Biochemist: Let's start with how the first design sits. The target is a FeoA domain-containing protein from Simiduia, and the binder is a 124-residue nanobody, numbered straight along the chain.
Target sequence: MTLDQLKIRQTARVVAINSNSQVLQSQCAQLGIAPGAPIEVMHKALGRGPMQAKVQGALYAIRPEDAANIEVALA
Starting nanobody: QVQLQESGGGLVQAGGSLKLSCTASGLTPSTTYLGWFRQIARKKREFVASIFIPSGTTNYLDSVKGRFIISRDDAKNTLYLQMNSLKPEDTAVYYCAASNLLGLPGSEEDYNYWGQGTQVTVSS

Predicted complex (target, then binder):
Amino acid sequence: MTLDQLKIRQTARVVAINSNSQVLQSQCAQLGIAPGAPIEVMHKALGRGPMQAKVQGALYAIRPEDAANIEVALA
Amino acid sequence: QVQLQESGGGLVQAGGSLKLSCTASGLTPSTTYLGWFRQIARKKREFVASIFIPSGTTNYLDSVKGRFIISRDDAKNTLYLQMNSLKPEDTAVYYCAASNLLGLPGSEEDYNYWGQGTQVTVSS
């Protein structure tokens, strides 16, 4: 499943960062967001706005289209 | 809390240069971008430039590319905008902004924290 499919407050781990965007893959690598990282969705905006995800304890905003490139597995 | 404060605005003649500063406090490891926006009258704030904090990668509004240079002093937590070859159409209130977005931010909705703004006026 992908990060955009994760329910609010549902916990998971990163499986892969599948990149149709070199930007997202590069950013995740530079931030240390890698397979095995714990991840939880904290908030989802109405419409197409960014969602809020806690990754390894740090809170990030991410667009649903980018979240669809992050594969996760339920913990 | 992230707090941002701009300085360095003022009046300058067309063709001139001006350097804006933004002091930032409360930045966290999840702060991914710093950027500059500008606002004319009551219009929506327009993206000007951004820098991705971990790598220093920059992005610019097409109309300012080659004239404006965004930079950052890591030690001072200060963001700069060097504005060269200024035109009357560059007249605006300039805002410093910060984001924790993953992906490329390009509009005001992508930024969470804002300064109070500094006026830049370019006379012909």
């Amino acid at each position: 499943m992908t990060l955009d499919q994760l329910k609010i407050r549902q916990t998971a781990r990163v499986v892969a960062i599948n990149s149709n965007s070199q930007v997202l893959q590069s950013q995740c690598a530079q931030l240390g967001i890698a397979p095995g990282a714990p991840i939880e969705v904290m908030h989802k905006a109405l419409g197409r706005g960014p969602m809020q995800a806690k990754v390894q304890g740090a809170l990030y905003a991410i667009r649903p289209e980018d979240a669809a490139n992050i594969e996760v597995a339920l913990a | 809390q992230v707090q941002l404060q701009e300085s360095g605005g003022g009046l300058v003649q067309a063709g001139g240069s001006l350097k804006l500063s933004c002091t930032a406090s409360g930045l966290t490891p999840s702060t991914t971008y710093l950027g500059w926006f500008r606002q004319i009258a009551r219009k929506k704030r327009e993206f000007v430039a951004s820098i991705f904090i971990p790598s220093g990668t920059t992005n610019y509004l097409d109309s300012v590319k080659g004239r404006f240079i965004i930079s950052r002093d890591d030690a001072k937590n200060t963001l700069y905008l060097q504005m060269n070859s200024l035109k009357p159409e560059d007249t605006a209130v300039y805002y410093c902004a910060a984001s924790n977005l993953l992906g490329l931010p390009g509009s005001e909705e992508d930024y969470n924290y804002w300064g109070q703004g500094t006026q830049v006026t370019v006379s012909s």

Structural biologist: All three binding loops touch the target. In CDR1, S30 hydrogen-bonds to the backbone of the target's L59 and touches its Y60, T32 lies against the target's L31 and Y60, and Y33 hydrogen-bonds to its Q27. In CDR2, F52 covers Q27. CDR3 does the most. N100 hydrogen-bonds to the backbone of L59, touches Y60 and pairs backbone to backbone with A61. L101 rests on P50 and A61, and L102 on Y60 and I62. G103 and L104 offer backbone hydrogen bonds to Q27 and R63, and D110 forms a salt bridge with R63.

Biochemist: How far can we trust all this?

Structural biologist: The structures and the verdicts on binding both come from computation, with nothing measured, so whether any of these designs really binds is unknown.

Biochemist: Then take N100Q, in CDR3. Compare the variant with the parent, here the starting design: which is predicted to bind more tightly?

Structural biologist: The parent, by a plain margin. Q100 keeps the backbone pairing with the target's A61 but loses the side-chain hydrogen bond to the backbone of L59 and the contact with Y60. S55 gains a hydrogen bond to the target's Q30. Glutamine carries the same amide on a longer chain, so length is the likely problem. The parent stays.

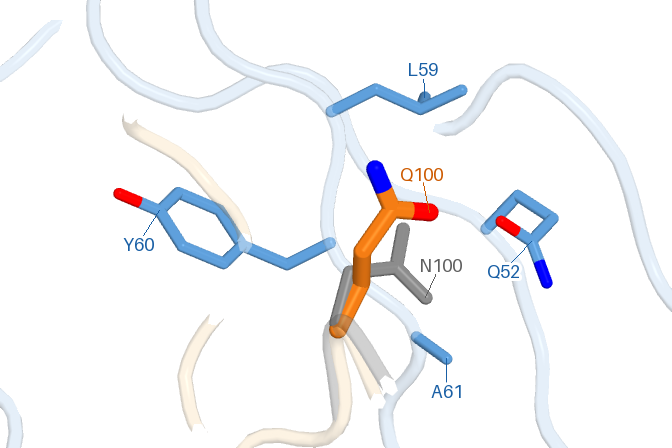
N100Q in close-up, with the old side chain in gray, the new one in orange and the target's Q52, L59, Y60 and A61 in blue. These views use one predicted model apiece and draw its polar contacts as dashes; the description keeps to bonds found in a majority of the models.

Biochemist: Same position, N100D. Does the substitution favour binding or disfavour it?

Structural biologist: It disfavours it strongly, according to the model. D100 also keeps only the backbone pairing with A61, and neighbouring L101 loses its contact with the target's P50. Aspartate is about asparagine's size but carries a negative charge in place of the amide, which probably explains the lost contacts. We keep the starting design.

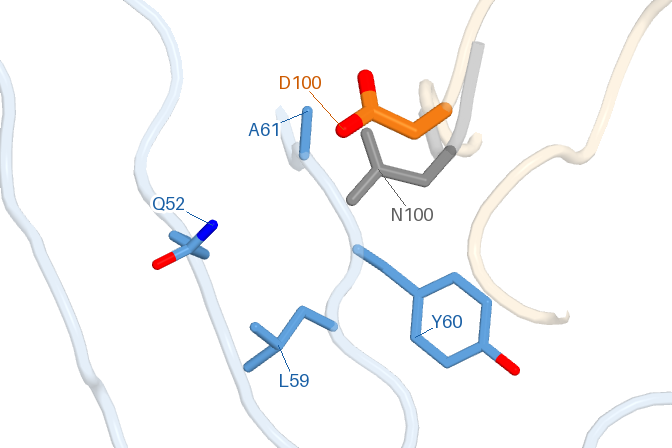
N100D in close-up, with the target's Q52, L59, Y60 and A61.

Biochemist: Now a pair, P54R/L104W. P54 in CDR2 only grazes the target's Q30 and L31, and L104 uses its backbone to reach R63. Would the pair be expected to raise or lower binding?

Structural biologist: Lower it, plainly, in the prediction. Yet R54 gains a hydrogen bond to the backbone of Q30 and lies along that residue, while W104 keeps the backbone bond to R63. L101 and L102 even pick up the target's I62 and I33. The contacts don't explain the loss, and we can't assign it to either substitution. The parent is unchanged.

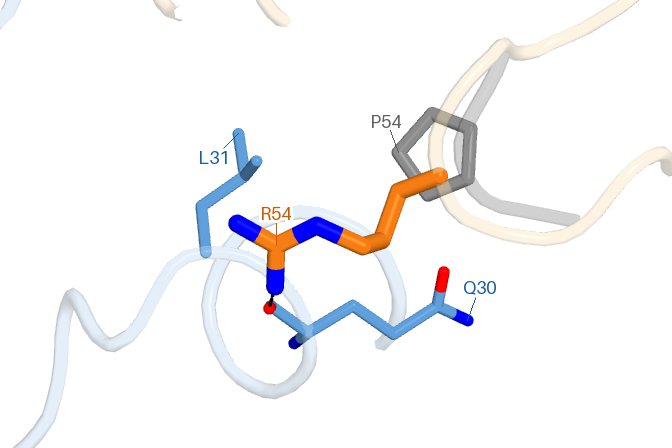
P54R in close-up, with the target's Q30 and L31.

Biochemist: On to CDR1 with S30L/T32S. Is the pair favourable or unfavourable for binding?

Structural biologist: Very unfavourable, as modelled. L30 trades the hydrogen bond to the backbone of L59, and the contact with Y60, for contacts with the target's A58 and L59. S32 loses its hold on L31 and Y60. Leucine's side chain can't hydrogen-bond and serine is smaller than threonine, so both changes may cost something, but the pair doesn't separate them. The starting design remains the parent.

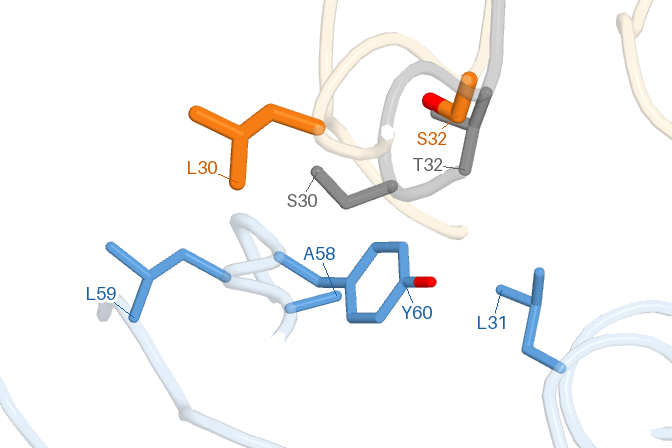
S30L and T32S in close-up, with the target's L31, A58, L59 and Y60.

Biochemist: Back to CDR3 for L101F. Would you classify the variant as affinity-enhancing, affinity-reducing or neutral?

Structural biologist: Affinity-enhancing, by a plain predicted margin. F101 still covers the target's P50 and A61, and now touches R63 as well. The larger aromatic side chain probably just covers more of the surface. L101F carries forward, so the parent now has F101.

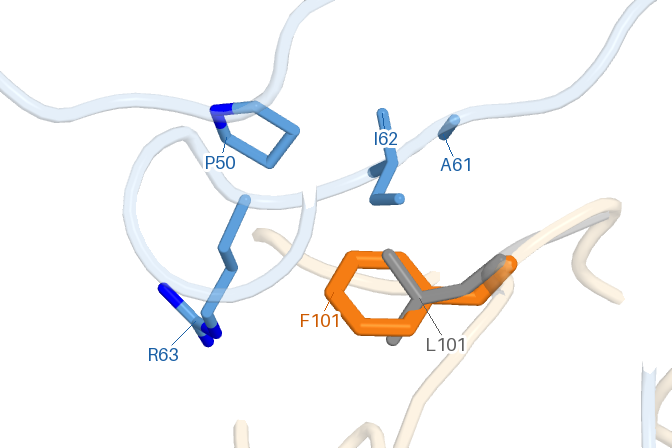
L101F in close-up, with the target's P50, A61, I62 and R63.

Biochemist: Next door is L102, which touches the target's Y60 and I62 and pairs through its backbone with A61. Compare the L102Y variant with the parent: which is predicted to bind more tightly?

Structural biologist: The parent, by a wide margin. The model doesn't settle on a placement for the variant, so there are no new contacts to read. Tyrosine is larger than leucine and brings a polar hydroxyl to a largely hydrophobic spot, which may be why. The parent keeps L102.

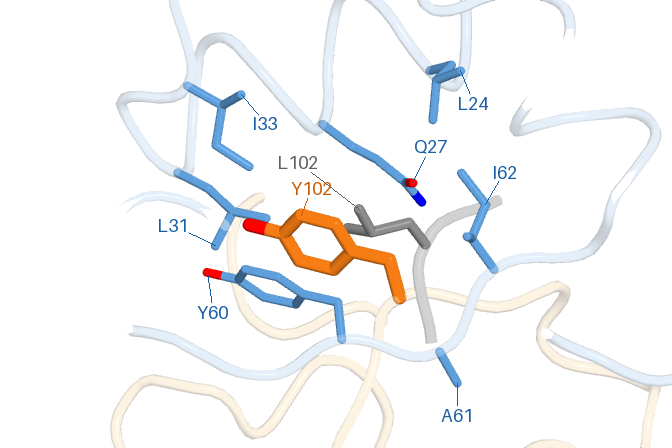
L102Y, laid onto the earlier design's pose, with the target's L24, Q27, L31, I33, Y60, A61 and I62.

Biochemist: Another pair, P54F/L104F. In this parent P54 touches the target's L31 and L104 touches V23. Does the pair favour binding or disfavour it?

Structural biologist: The prediction is that it disfavours it, and by a lot. F54 touches both Q30 and L31, and F104 swaps V23 for a backbone hydrogen bond to R63. Nothing there accounts for so large a drop, and the pair can't tell us which substitution is responsible. The F101 design stays as parent.

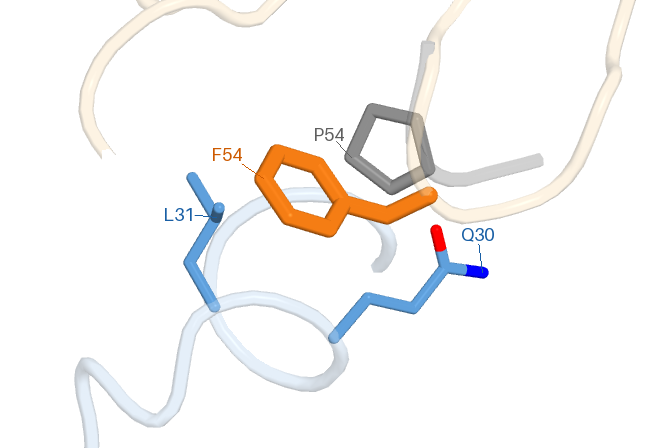
P54F in close-up, with the target's Q30 and L31.

Biochemist: L102I/D110E makes two conservative changes, one at the hydrophobic contact and one at the salt bridge with R63. Would it be expected to raise or lower binding?

Structural biologist: Raise it, plainly, in the prediction. I102 keeps Y60 and the backbone pairing with A61, and touches the target's L31 instead of I62. E110 keeps the salt bridge. N100 gains a hydrogen bond to the target's Q52, while S30 loses Y60 and L104 loses V23. Isoleucine is as hydrophobic as leucine but shaped differently, which may suit this site, though the credit is shared for now. Both substitutions join the parent.

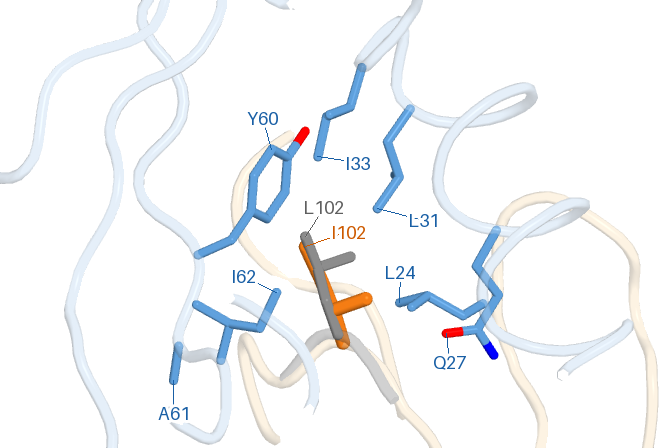
L102I in close-up, with the target's L24, Q27, L31, I33, Y60, A61 and I62.

Biochemist: F101I/I102F changes both of those hydrophobic residues at once. Favourable or unfavourable for binding?

Structural biologist: Very unfavourable, by the model's reckoning. I101 keeps the target's A61 and R63 but loses P50. F102 actually gains: it touches L31, I33, Y60 and I62, keeps the A61 pairing and adds a backbone hydrogen bond to R63. E110 also rests on R63, while T32 loses L31. Losing the ring at 101 may matter, but this pair can't prove it. The parent keeps F101 and I102.

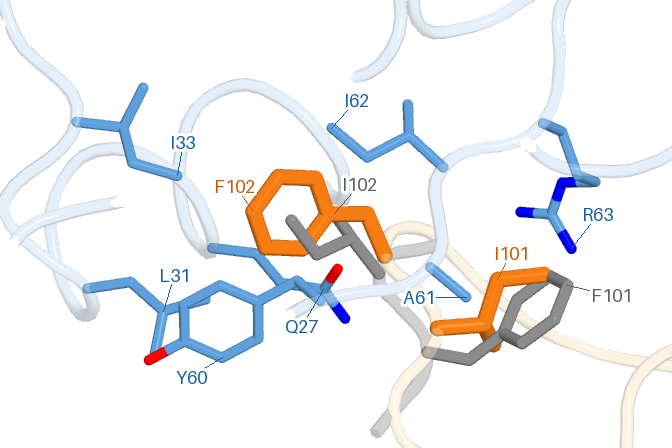
F101I and I102F in close-up, with the target's Q27, L31, I33, Y60, A61, I62 and R63.

Biochemist: P54Q/F101D puts an acid at 101, near the target's positively charged R63. How would you classify it: affinity-enhancing, affinity-reducing or neutral?

Structural biologist: Strongly affinity-reducing, as predicted. Neither new side chain gets a placement we can rely on, so the new contacts are unknown. In the parent, F101 covers P50 and A61 as well as R63, and a small charged side chain is probably a poor replacement for that hydrophobic cover. P54Q came along too, so its share is unclear. No change to the parent.

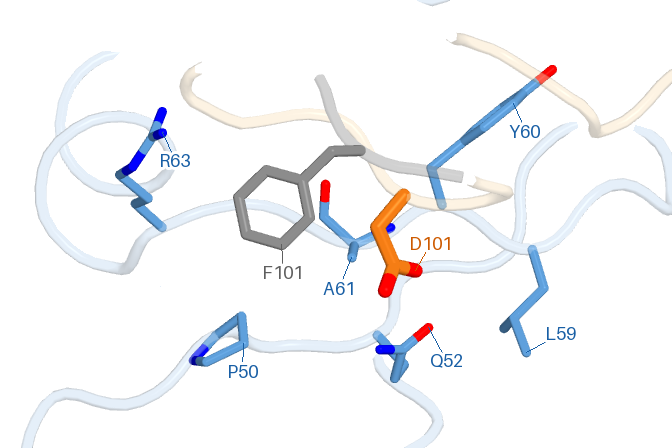
F101D, laid onto the earlier design's pose, with the target's P50, Q52, L59, Y60, A61 and R63.

Biochemist: F52M/F101W alters an aromatic in CDR2 and another in CDR3. Compare the variant with the parent: which is predicted to bind more tightly?

Structural biologist: The parent, plainly. M52 keeps the target's Q27 but loses L31. W101 holds P50, A61 and R63 and adds a backbone hydrogen bond to Q27. Elsewhere S30 regains Y60 and P54 gains Q30, but Y33 loses its hydrogen bond to Q27, and N100 loses both its bond to Q52 and its contact with Y60. Those losses may outweigh the gains, though which substitution causes them is open. The parent stands.

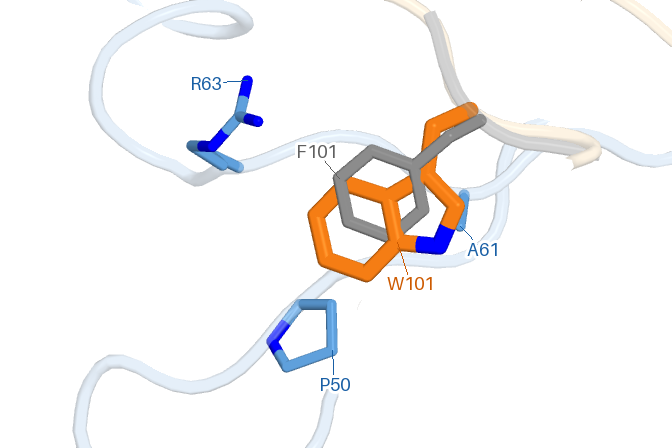
F101W in close-up, with the target's P50, A61 and R63.

Biochemist: T32W/N100V, then, one in CDR1 and one in CDR3. Does it favour binding or disfavour it?

Structural biologist: It is predicted to disfavour it strongly. W32 looks good by itself: it keeps L31 and Y60, and adds A58 and a hydrogen bond to the backbone of L59. But V100 keeps only the backbone pairing with A61, giving up the bonds to Q52 and the L59 backbone as well as the contact with Y60. I102 also loses L31 and Y60, while L104 gains V23. Valine's side chain can't hydrogen-bond, a likely part of the cost. The parent holds.

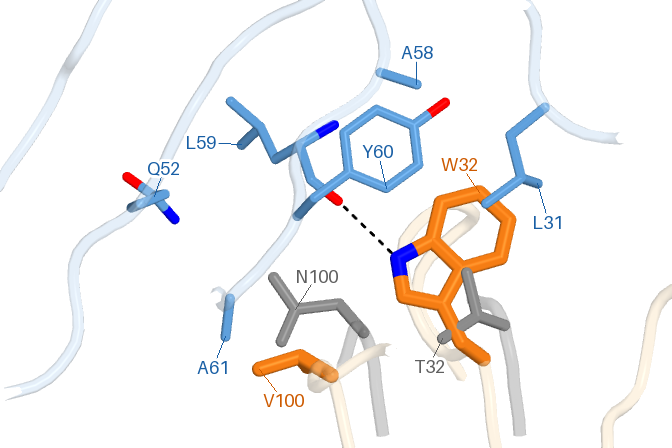
T32W and N100V in close-up, with the target's L31, Q52, A58, L59, Y60 and A61.

Biochemist: T31I/G103T next. T31 has no steady contact, and G103 uses its backbone to reach the target's Q27 and R63. Would the pair raise or lower binding?

Structural biologist: Raise it, plainly, on the model's estimate. T103 keeps the backbone bond to R63, and its new side chain hydrogen-bonds to R63 and D66 and touches L24. The backbone bond to Q27 passes to I102, and N100 now touches A61. I31 still has no steady contact, so the visible gains are at 103, where glycine had no side chain to offer. The pair doesn't isolate that, however. Both substitutions carry forward.

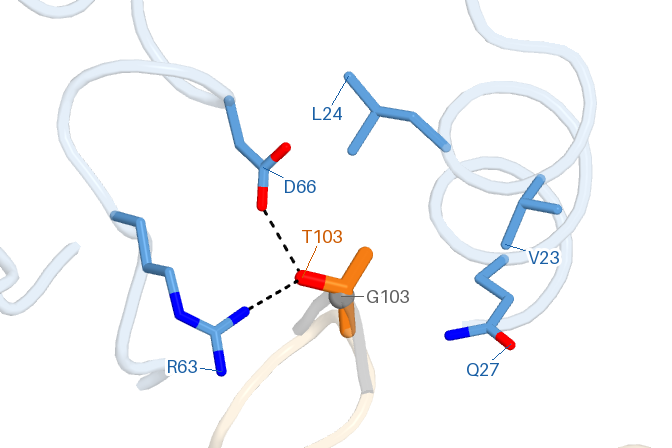
G103T in close-up, with the target's V23, L24, Q27, R63 and D66.

Biochemist: Now F101I by itself, in that new parent. Favourable or unfavourable?

Structural biologist: Very unfavourable, as predicted. I101 again keeps the target's A61 and R63 and loses P50. With nothing else changed, the drop belongs to this substitution, and the missing aromatic ring is the likely reason. F101 stays in the parent.

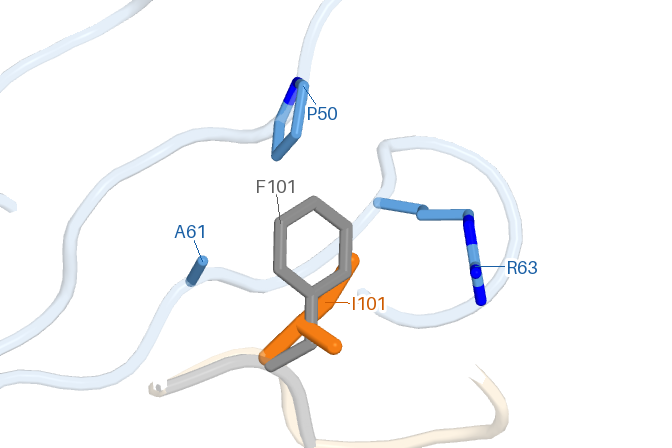
F101I in close-up, with the target's P50, A61 and R63.

Biochemist: E110D restores the original acid at 110. Is it affinity-enhancing, affinity-reducing or neutral?

Structural biologist: Neutral, by the prediction. D110 makes the same salt bridge with the target's R63, and both residues carry the negative charge it needs. This hints that D110E added little when it arrived with L102I, though the parent was different then. The parent keeps E110.

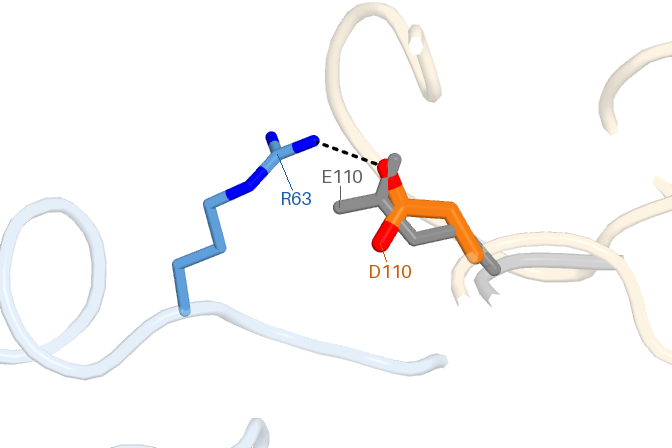
E110D in close-up, with the target's R63.

Biochemist: Y33P is in CDR1, where Y33 hydrogen-bonds to the target's Q27. Compare the variant with the parent: which is predicted to bind more tightly?

Structural biologist: The parent, by a wide margin. The variant has no dependable pose, so its contacts can't be read. Proline has no side-chain group to replace tyrosine's hydrogen bond, which probably contributes. Y33 remains.

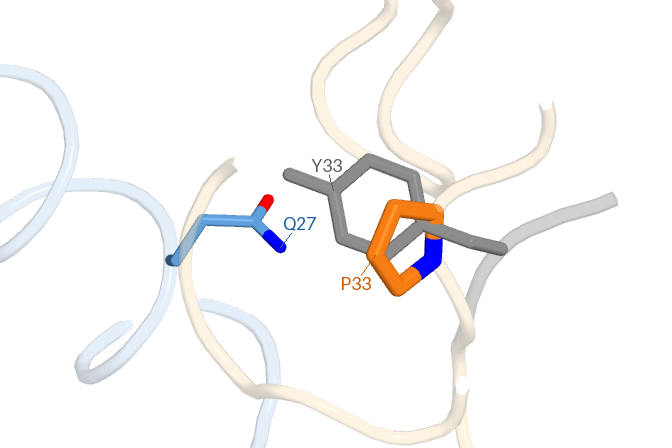
Y33P in close-up, with the target's Q27.

Biochemist: I102Y tries tyrosine at 102 again, now in place of isoleucine. Does it favour binding or disfavour it?

Structural biologist: It disfavours it strongly, in the model. I102 touches the target's L24, L31, Y60 and I62, with backbone bonds to Q27 and A61. For Y102 there is again no trustworthy placement. As before, a bigger, more polar side chain seems a poor match for those hydrophobic neighbours. The parent is unchanged.

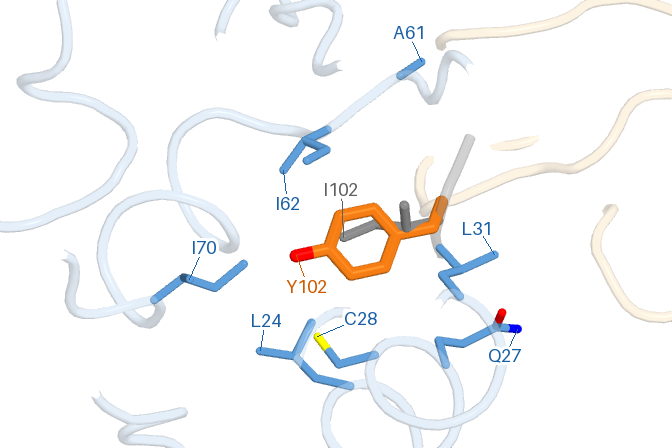
I102Y in close-up, with the target's L24, Q27, C28, L31, A61, I62 and I70.

Biochemist: P54L/F101I pairs a CDR2 change with a substitution we've already seen alone. Would it raise or lower binding?

Structural biologist: Lower it, by a large predicted margin. L54 keeps P54's contact with the target's Q30, while I101 loses P50 once more. T103 gains V23 and Q27, and L104 gains V23, without rescuing the variant. F101I alone was already very costly, so it could account for this, and P54L's own effect stays hidden. The parent remains.

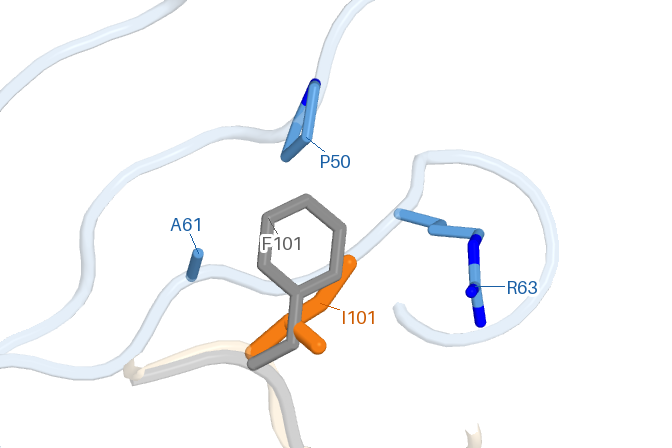
F101I in close-up, from the P54L/F101I variant, with the target's P50, A61 and R63.

Biochemist: And S30F/I102Y. S30 holds the backbone of L59 by a hydrogen bond. Favourable or unfavourable?

Structural biologist: Very unfavourable, as modelled. Neither F30 nor Y102 gets a reliable placement. Phenylalanine can't make serine's side-chain hydrogen bond, but I102Y alone was already far worse, so S30F can't be judged separately. The parent stays as it was.

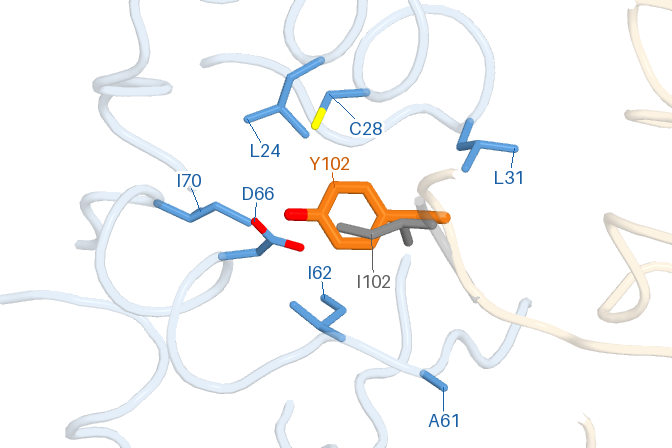
I102Y in close-up, from the S30F/I102Y variant, with the target's L24, C28, L31, A61, I62, D66 and I70.

Biochemist: So which design finishes as the best?

Structural biologist: The one carrying T31I, L101F, L102I, G103T and D110E. It is predicted to bind far better than the starting design, with a confidently modelled interface.
Final nanobody: QVQLQESGGGLVQAGGSLKLSCTASGLTPSITYLGWFRQIARKKREFVASIFIPSGTTNYLDSVKGRFIISRDDAKNTLYLQMNSLKPEDTAVYYCAASNFITLPGSEEEYNYWGQGTQVTVSS

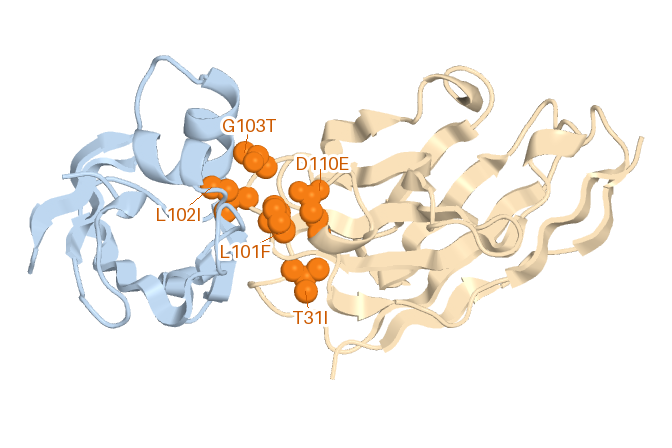
The whole final complex, with the target in pale blue, the binder in pale orange and the side chains that differ from the start as orange spheres.

Biochemist: What does this target want from a binder, then?

Structural biologist: Mostly a well-matched CDR3. At 101 the predictions favor phenylalanine, covering the target's P50, A61 and R63. Isoleucine is clearly worse there, while aspartate and tryptophan failed only in company. At 102 they favor a compact hydrophobic residue, isoleucine in the best design, against L24, L31, Y60 and I62. Tyrosine fails in both parents tried, and phenylalanine did poorly alongside F101I.

Biochemist: And the polar positions?

Structural biologist: Keep asparagine at 100, for the L59 backbone and Q52. Glutamine and aspartate each cost binding in the model, and valine did poorly in a pair. Threonine at 103 looks useful for R63 and D66, though it was only tested with T31I. At 110, either acid serves R63.

Biochemist: That leaves CDR1 and CDR2.

Structural biologist: Keep Y33 for Q27; proline is predicted to be very costly. S30 and T32 are best left alone, though their changes were only tried in pairs. The same doubt covers F52, P54 and L104: no pair that changed them helped. The broader lesson is that extra contacts aren't enough, since several variants gained some and were still predicted to bind worse.